# Shaping a nanobody against a bacterial carrier domain

The target is a bacterial protein containing a carrier domain, and the sequence used may be just one domain of it.

Target sequence: MNDKDILNALTQVFSDVFDDDDIVLAPDMTADNIDGWDSQTHVILIVAAEQRFGIKFRTAELESLKNVGHFAQLIQSKLEGAAVS

Starting nanobody: QVQLVESGGGSVQAGGSLRLSCAASGVPSHKTLLGWFRQAPGKQREFVAAIITKRDGIYYADSVKGRFTITRDNAKNTMYLQMDSLKPEDTAVYYCNAYDFRKSKGHPNYWGQGTQVTVSS

Co-folded model of the target and the binder:
Amino acid sequence: MNDKDILNALTQVFSDVFDDDDIVLAPDMTADNIDGWDSQTHVILIVAAEQRFGIKFRTAELESLKNVGHFAQLIQSKLEGAAVS
Amino acid sequence: QVQLVESGGGSVQAGGSLRLSCAASGVPSHKTLLGWFRQAPGKQREFVAAIITKRDGIYYADSVKGRFTITRDNAKNTMYLQMDSLKPEDTAVYYCNAYDFRKSKGHPNYWGQGTQVTVSS
Repeated sequence: MNDKDILNALTQVFSDVFDDDDIVLAPDMTADNIDGWDSQTHVILIVAAEQRFGIKFRTAELESLKNVGHFAQLIQSKLEGAAVS
Repeated sequence: QVQLVESGGGSVQAGGSLRLSCAASGVPSHKTLLGWFRQAPGKQREFVAAIITKRDGIYYADSVKGRFTITRDNAKNTMYLQMDSLKPEDTAVYYCNAYDFRKSKGHPNYWGQGTQVTVSS
């Protein structure tokens, strides 16, 4: 998947978790930009992303996330790593 | 006013089943997470399962996937956690949770008092 495809799929993940079809993700967005995104809902977002993309995140990877763009890059990395390099 | 009352906890042998109930009155019809978390002694509270009101999304922690099933009866305002193939490591206090995402409401986050589940070998 390319970066645009990942961002679109991740937007659907956020829309489903927060029940908000008006969410449009941009790479510089953070929890400050999305109503209801906090440490508790973050756990659910991670589970939802793992389920949507068929990947698994490591705790250290999650601790370094800064924004939606970084999250999308991490997903891309996991998808590329799942393919034998 | 949201009120959450858990029931159905107890003791069972490994391999057994329990069904937890959460009477969840006053829960909003949208933009709300309904879920179960658990906490074993000396450990942090951990996510077990959740559903989002008005959505089809159902989410499980890896440790319970395939063994636990979360459901909701909207007519009764009751959420259930069917726990099958129970293991001693499932021993914990289980908490019902309702988290309202609406900023206009201040993101109210409601927890039940918890129900003890004990699985003996």

The site combines an acidic stretch (Asp16, Asp19, Asp20, Asp21), an acidic loop (Asp35 to Asp38) and a largely hydrophobic surface (Val17, Phe18, Val43, Ile44, Val47, Ala48), with Gln40 and Thr41 alongside.

All structures and binding effects here are computed predictions, not measurements. Numbering is sequential along each chain, without an antibody scheme. Every replacement is in the nanobody, and each mutant is compared with the baseline, the best design so far.

## Tyr59→Phe, Asn97→Lys, Phe101→Trp, Asn109→Gly

What happens when CDR2 and CDR3 change together? Tyr59 rests on target Val17, Ile44 and Ala48, Phe101 on Phe18 and Thr41, and both asparagines hydrogen-bond to Gln40. The mutant is predicted to bind far worse. No reliable pose emerges, so no single replacement can be blamed.

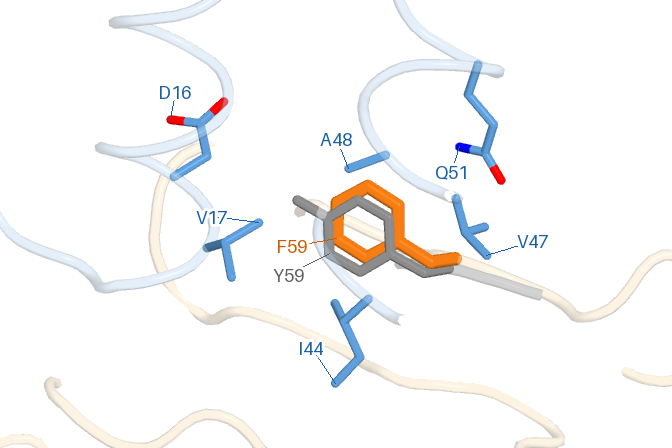
Tyr59→Phe near target Val17, Ile44 and Ala48, with the old side chain gray, the new one orange and target residues blue. Only one of the repeated predictions is pictured each time, with dashes for its possible hydrogen bonds; the discussion ignores those that don't recur across predictions.

## Phe101→Pro

Can proline stand in for this CDR3 ring, which lies against target Phe18 and Thr41? It is predicted to impair binding severely. The pose shifts, Pro101 meets Phe18 and Asp19, and the nanobody's Lys31 lets go of Asp19. Proline is probably too short and rigid to fill the space.

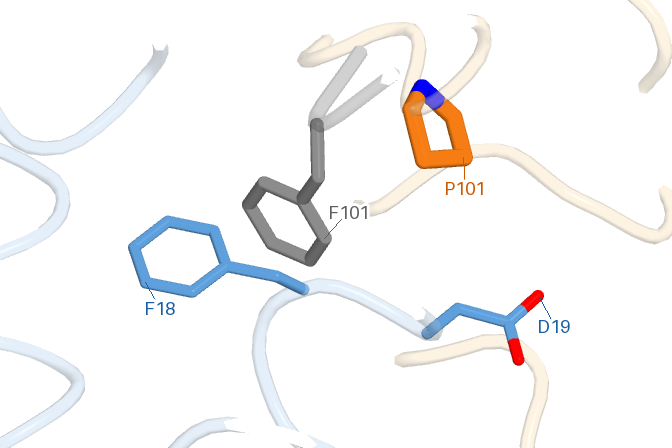
Phe101→Pro near target Phe18 and Asp19, with the old binder overlaid on the new pose.

## Thr53→Ile, Tyr59→Arg, Tyr99→Phe, Asn109→Leu

How do these replacements fare together? Thr53 grazes target Asp19, Tyr59 covers the hydrophobic surface, Tyr99 hydrogen-bonds to Asp38, and Asn109 to Gln40. Predicted binding is much worse, with no dependable pose. Lost hydrogen-bonding groups and a charge on a nonpolar surface could each contribute.

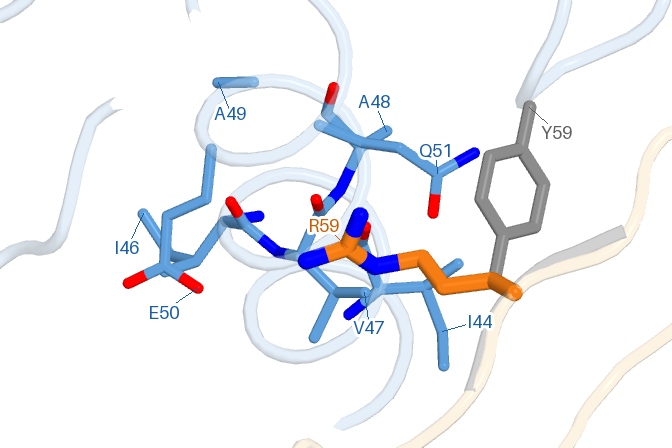
Tyr59→Arg near target Ile44, Val47 and Gln51, with the mutant overlaid on the earlier pose.

## Arg102→Lys

Does the kind of positive charge matter where CDR3 only brushes target Asp35? The lysine mutant is predicted to bind worse. Lys102 makes no lasting contact, and the nanobody's Lys31 loses its backbone hydrogen bond to target Asp19. The local contacts do little to explain this.

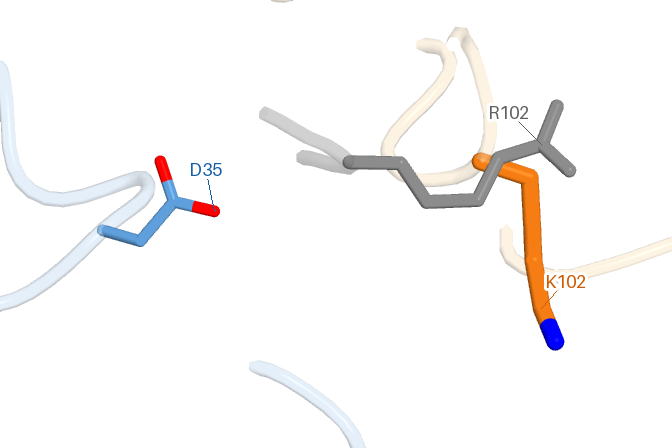
Arg102→Lys beside target Asp35.

## Phe101→Lys

What does a charge do in place of the ring on target Phe18 and Thr41? It is predicted to impair binding. Lys101 lies against Phe18 and Asp19 in a shifted pose, and the nanobody's Lys31 loses hydrogen bonds to Asp19. This spot seems to prefer a nonpolar side chain.

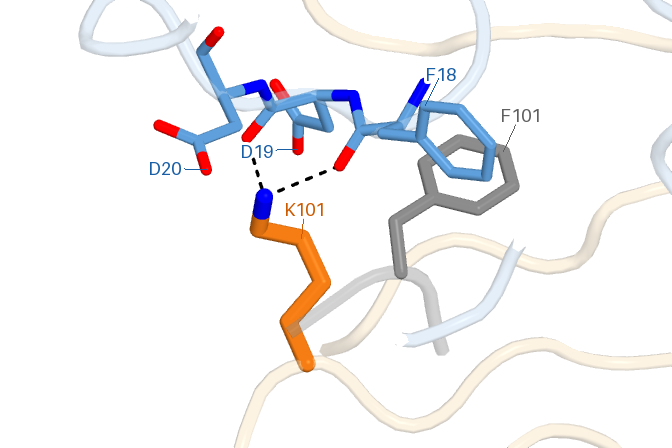
Phe101→Lys near target Phe18, Asp19 and Asp20, with the old binder overlaid on the new pose.

## Tyr59→Arg, Asn97→Trp, Tyr99→Arg, Arg102→Val

What if arginines replace both tyrosines, with neighbors changing too? Tyr59 sits on the target's hydrophobic surface, Asn97 and Tyr99 hydrogen-bond to Gln40 and Asp38 respectively, and Arg102 skims Asp35. The mutant is predicted to bind far worse.

Arg59 hydrogen-bonds to target Gln51, Trp97 reaches Ile44, Arg99 pairs with Asp38, and Val102 has no stable partner. Meanwhile, the nanobody's Arg55 loses salt bridges to target Asp19 and Asp21. The new contacts apparently fail to repay the losses.

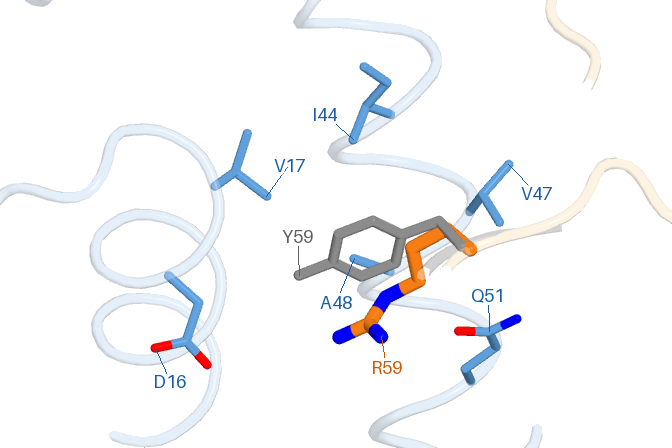
Tyr59→Arg among target Val17, Ile44, Val47, Ala48 and Gln51.

## Lys54→Trp

Does a large ring suit this CDR2 position, where lysine just reaches target Asp19? Tryptophan is predicted to impair binding greatly, and no credible pose is found. Trading a positive charge for bulk plausibly sits badly beside the acidic stretch.

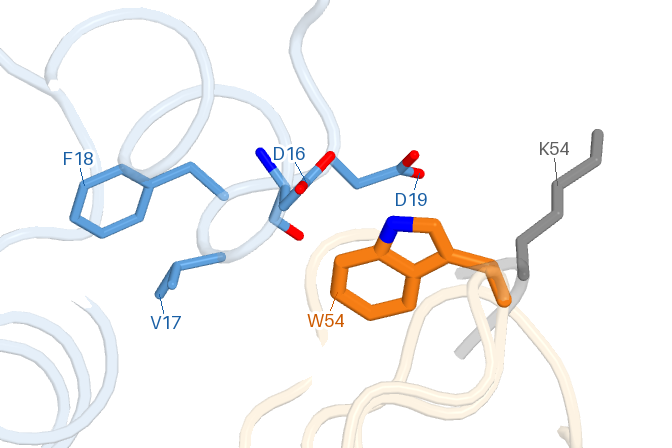
Lys54→Trp near target Asp16, Phe18 and Asp19.

## Tyr99→Trp

What about enlarging Tyr99, which hydrogen-bonds to target Asp38 and leans on Gln40 and Thr41? Binding is predicted to worsen. Trp99 reaches Ile44 but gives up the Asp38 bond, and the nanobody's Asn97 and Asn109 stop bonding to Gln40. The larger ring probably disturbs this polar network.

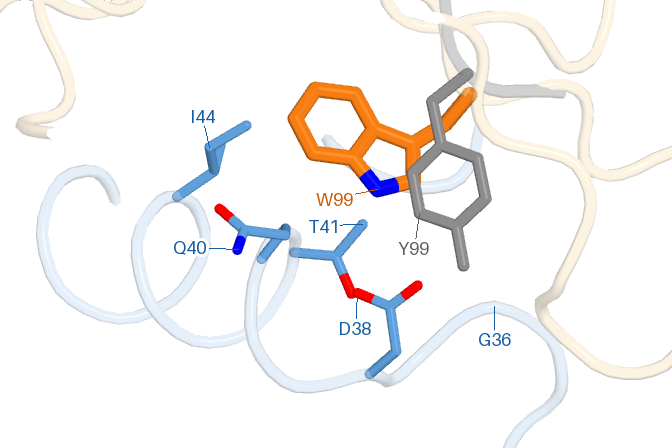
Tyr99→Trp among target Asp38, Gln40, Thr41 and Ile44.

## Phe101→Leu

Must the side chain on target Phe18 and Thr41 be aromatic? Leucine is predicted to leave binding about the same, and the baseline stays. Leu101 still touches Phe18, though not Thr41. Set beside proline and lysine, this suggests that nonpolar bulk matters more than the ring.

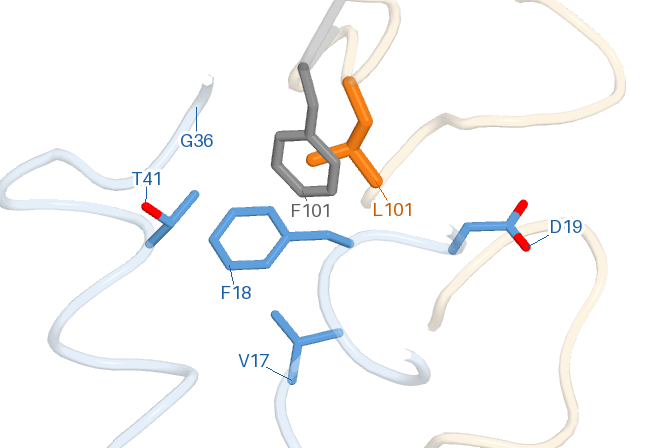
Phe101→Leu near target Phe18 and Thr41.

## Arg55→Leu, Ile58→Glu, Tyr59→Gly, Tyr99→Trp

What follows from reworking CDR2 along with Tyr99? Arg55 forms salt bridges with target Asp16, Asp19 and Asp21, Ile58's backbone bonds to Gln51, Tyr59 covers Val17 and Ile44, and Tyr99 bonds to Asp38. The combination is predicted to impair binding heavily and yields no trustworthy pose. Removing charge pairing and hydrophobic cover together is a likely cause.

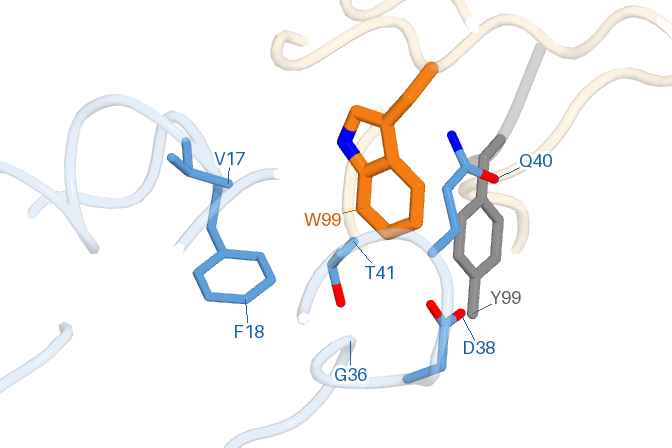
Tyr99→Trp near target Asp38, Gln40 and Thr41.

## Lys54→Arg

How does arginine compare with the lysine that grazes target Asp19? It is predicted to improve binding, and this mutant becomes the baseline. Arg54 lies against Asp19 and forms a salt bridge, although the nanobody's Tyr59 leaves target Val17. Arginine's longer reach and broad charged tip probably engage the carboxylate more readily.

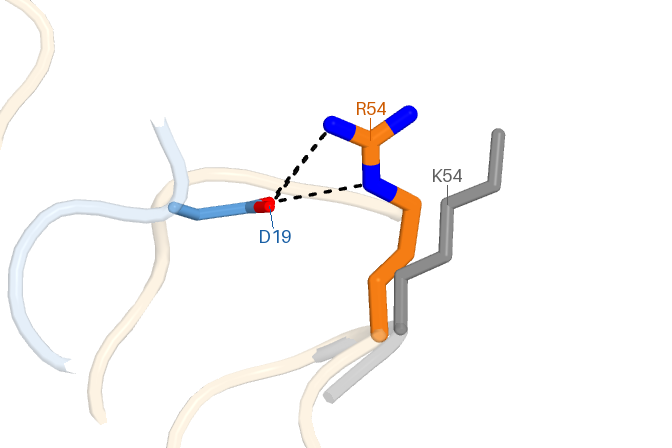
Lys54→Arg beside target Asp19.

## Lys31→Arg

What does the same exchange do in CDR1, where Lys31 makes a backbone hydrogen bond to target Asp19 and a salt bridge to Asp20? This mutant is predicted to bind worse. Arg31 keeps both and adds packing against Asp20. However, backbone bonds from the nanobody's Ile58 and Lys103 to target Gln51 and Asp35 disappear, so the cost may lie elsewhere.

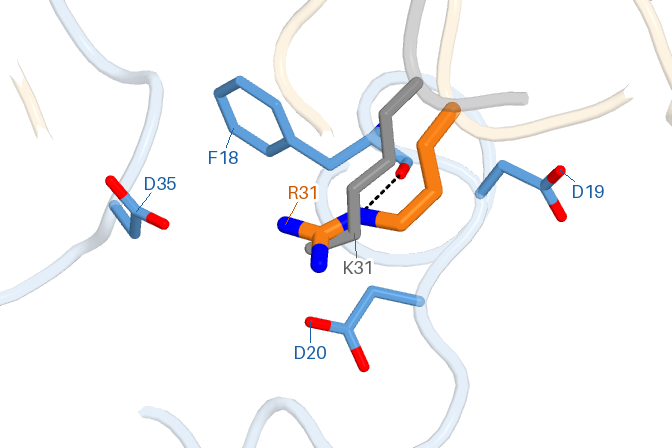
Lys31→Arg near target Phe18, Asp19 and Asp20.

## Tyr99→Lys

Can a positive charge replace tyrosine's hydrogen bond to target Asp38? Lysine is predicted to impair binding. Lys99 does form a salt bridge with Asp38 and touches Gly36 and Thr41, but no longer Gln40. As with tryptophan, the result suggests that tyrosine's shape and hydroxyl matter together.

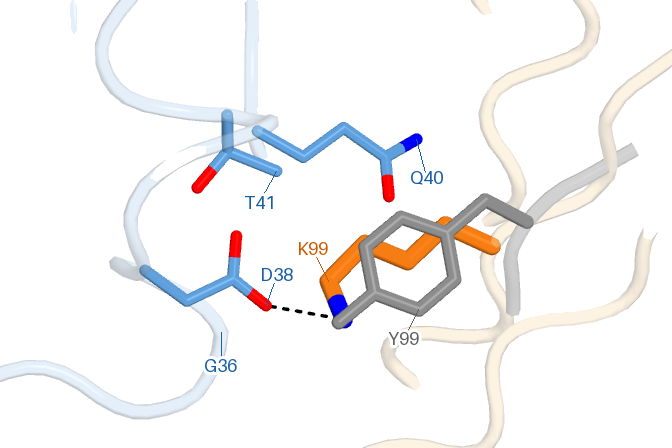
Tyr99→Lys among target Gly36, Asp38, Gln40 and Thr41.

## Lys105→Pro

Does a CDR3 residue with no lasting target contact matter? The proline mutant is predicted to bind worse. Pro105 also stays clear of the target, but the nanobody's Lys103 loses its backbone bond to target Asp35. Proline may reshape the loop, and it removes a positive charge facing an acidic protein.

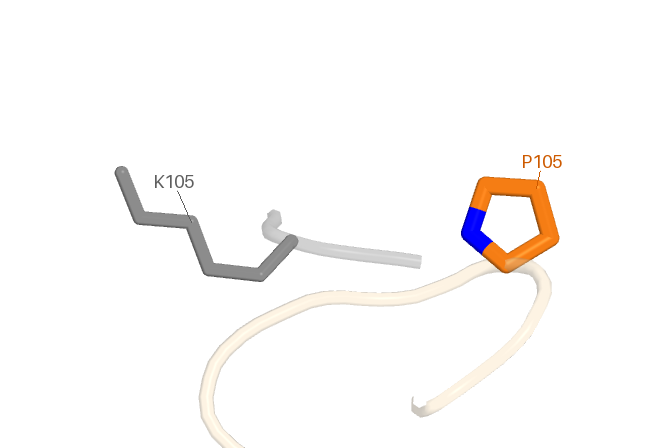
Lys105→Pro, with the old binder overlaid on the new pose and no target residue near enough to draw.

## His30→Asn, Arg54→Asn, Asn97→Met, Tyr99→Leu

What happens when all three CDRs change? His30 brushes target Asp19, Arg54 pairs with it, and Asn97 and Tyr99 hydrogen-bond to Gln40 and Asp38. Predicted binding drops sharply, with no convincing pose. Losing polar contacts across the site probably contributes, though the effects cannot be separated.

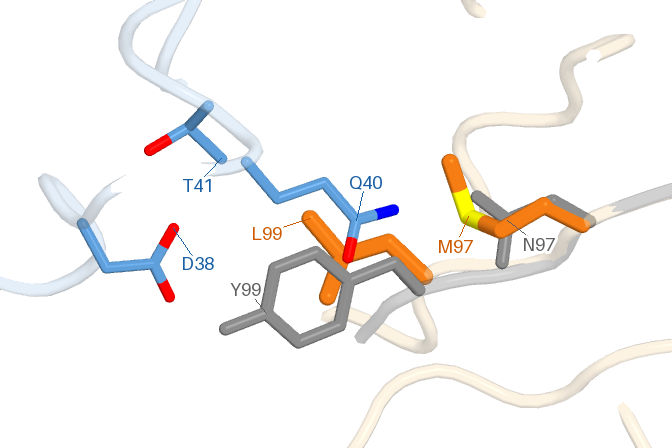
Tyr99→Leu and Asn97→Met near target Asp38, Gln40 and Thr41, with the mutant overlaid on the earlier pose.

## Lys31→Arg, Gly57→Ile, Lys105→Arg, His107→Ser

How does Arg31 fare in company? Lys31 holds target Asp19 and Asp20, Gly57 and Lys105 have no steady partners, and His107 skims the loop around Gly36. The mutant is predicted to bind better and becomes the baseline.

Arg31 adds hydrogen bonds to the backbone of target Phe18 and Asp19, and Ile57 settles against Asp16. Arg105 and Ser107 only graze the target near Asp35. The nanobody's Tyr59 regains target Val17, while Trp111 meets Gln40 and Asn97 loses its bond there. Since Arg31 alone is predicted to impair binding, the gain seems to need one or more of its companions.

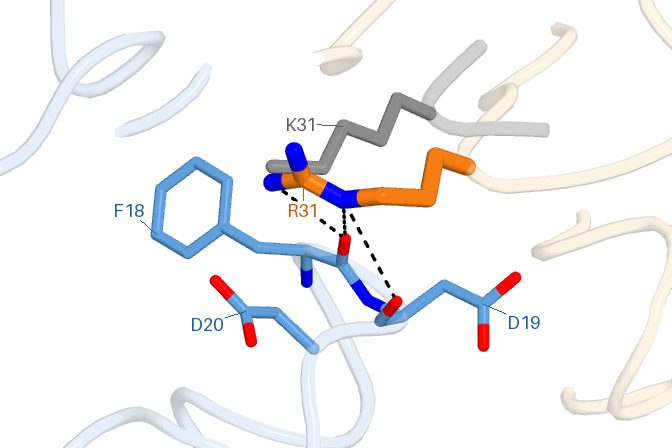
Lys31→Arg beside target Phe18, Asp19 and Asp20.

## Ile52→Arg, Ile57→Phe, Tyr99→Phe, Gly106→Ser

What do larger CDR2 side chains do alongside these CDR3 replacements? Ile52 rests on target Asp16 and Val17, Ile57 on Asp16, Tyr99 bonds to Asp38, and Gly106 lightly meets Asp35. The mutant is predicted to bind much worse, and its pose is uncertain. Crowding in CDR2 and the missing hydroxyl are possible causes.

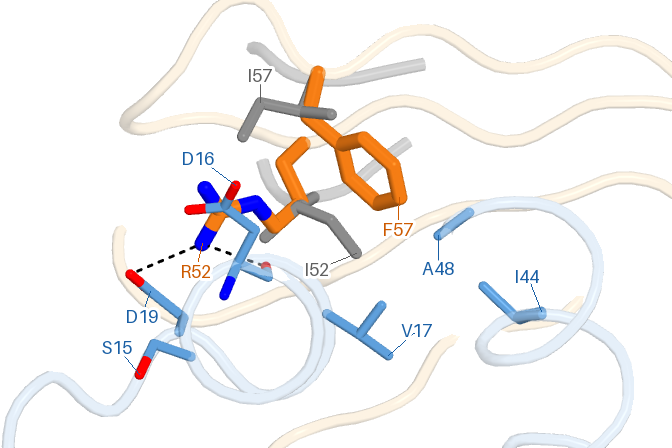
Ile52→Arg and Ile57→Phe near target Asp16, Val17 and Asp19.

## What the target wants from a binder

The best design carries Lys31→Arg, Lys54→Arg, Gly57→Ile, Lys105→Arg and His107→Ser. It is predicted to bind far better than the starting nanobody, with moderate confidence in the modelled interface.

Final nanobody: QVQLVESGGGSVQAGGSLRLSCAASGVPSHRTLLGWFRQAPGKQREFVAAIITRRDIIYYADSVKGRFTITRDNAKNTMYLQMDSLKPEDTAVYYCNAYDFRKSRGSPNYWGQGTQVTVSS

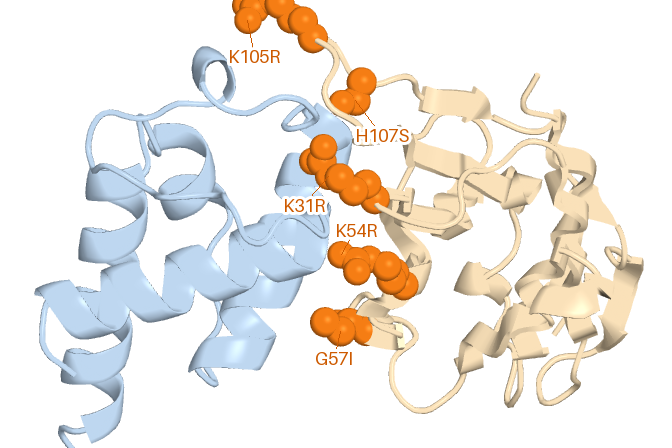
The final complex, with the target pale blue, the nanobody pale orange and side chains that differ from the start as orange spheres.

The predictions favor positive side chains along the target's acidic stretch. The nanobody's Arg54 and Arg55 pair with target Asp19, and Arg55 also with Asp16 and Asp21. Arg31 pairs with target Asp20, but is favored only in combination.

The hydrophobic surface is covered by the nanobody's Leu33, Phe47, Ile52 and Tyr59, none tested alone. Against target Phe18, the predictions favor phenylalanine or leucine at position 101. Against target Asp38 and Thr41, they favor tyrosine at 99.

They disfavor tryptophan at 54, tryptophan or lysine at 99, proline or lysine at 101, lysine at 102 and proline at 105. Even on this acidic target, a new salt bridge does not ensure better predicted binding when it displaces a side chain that already fits.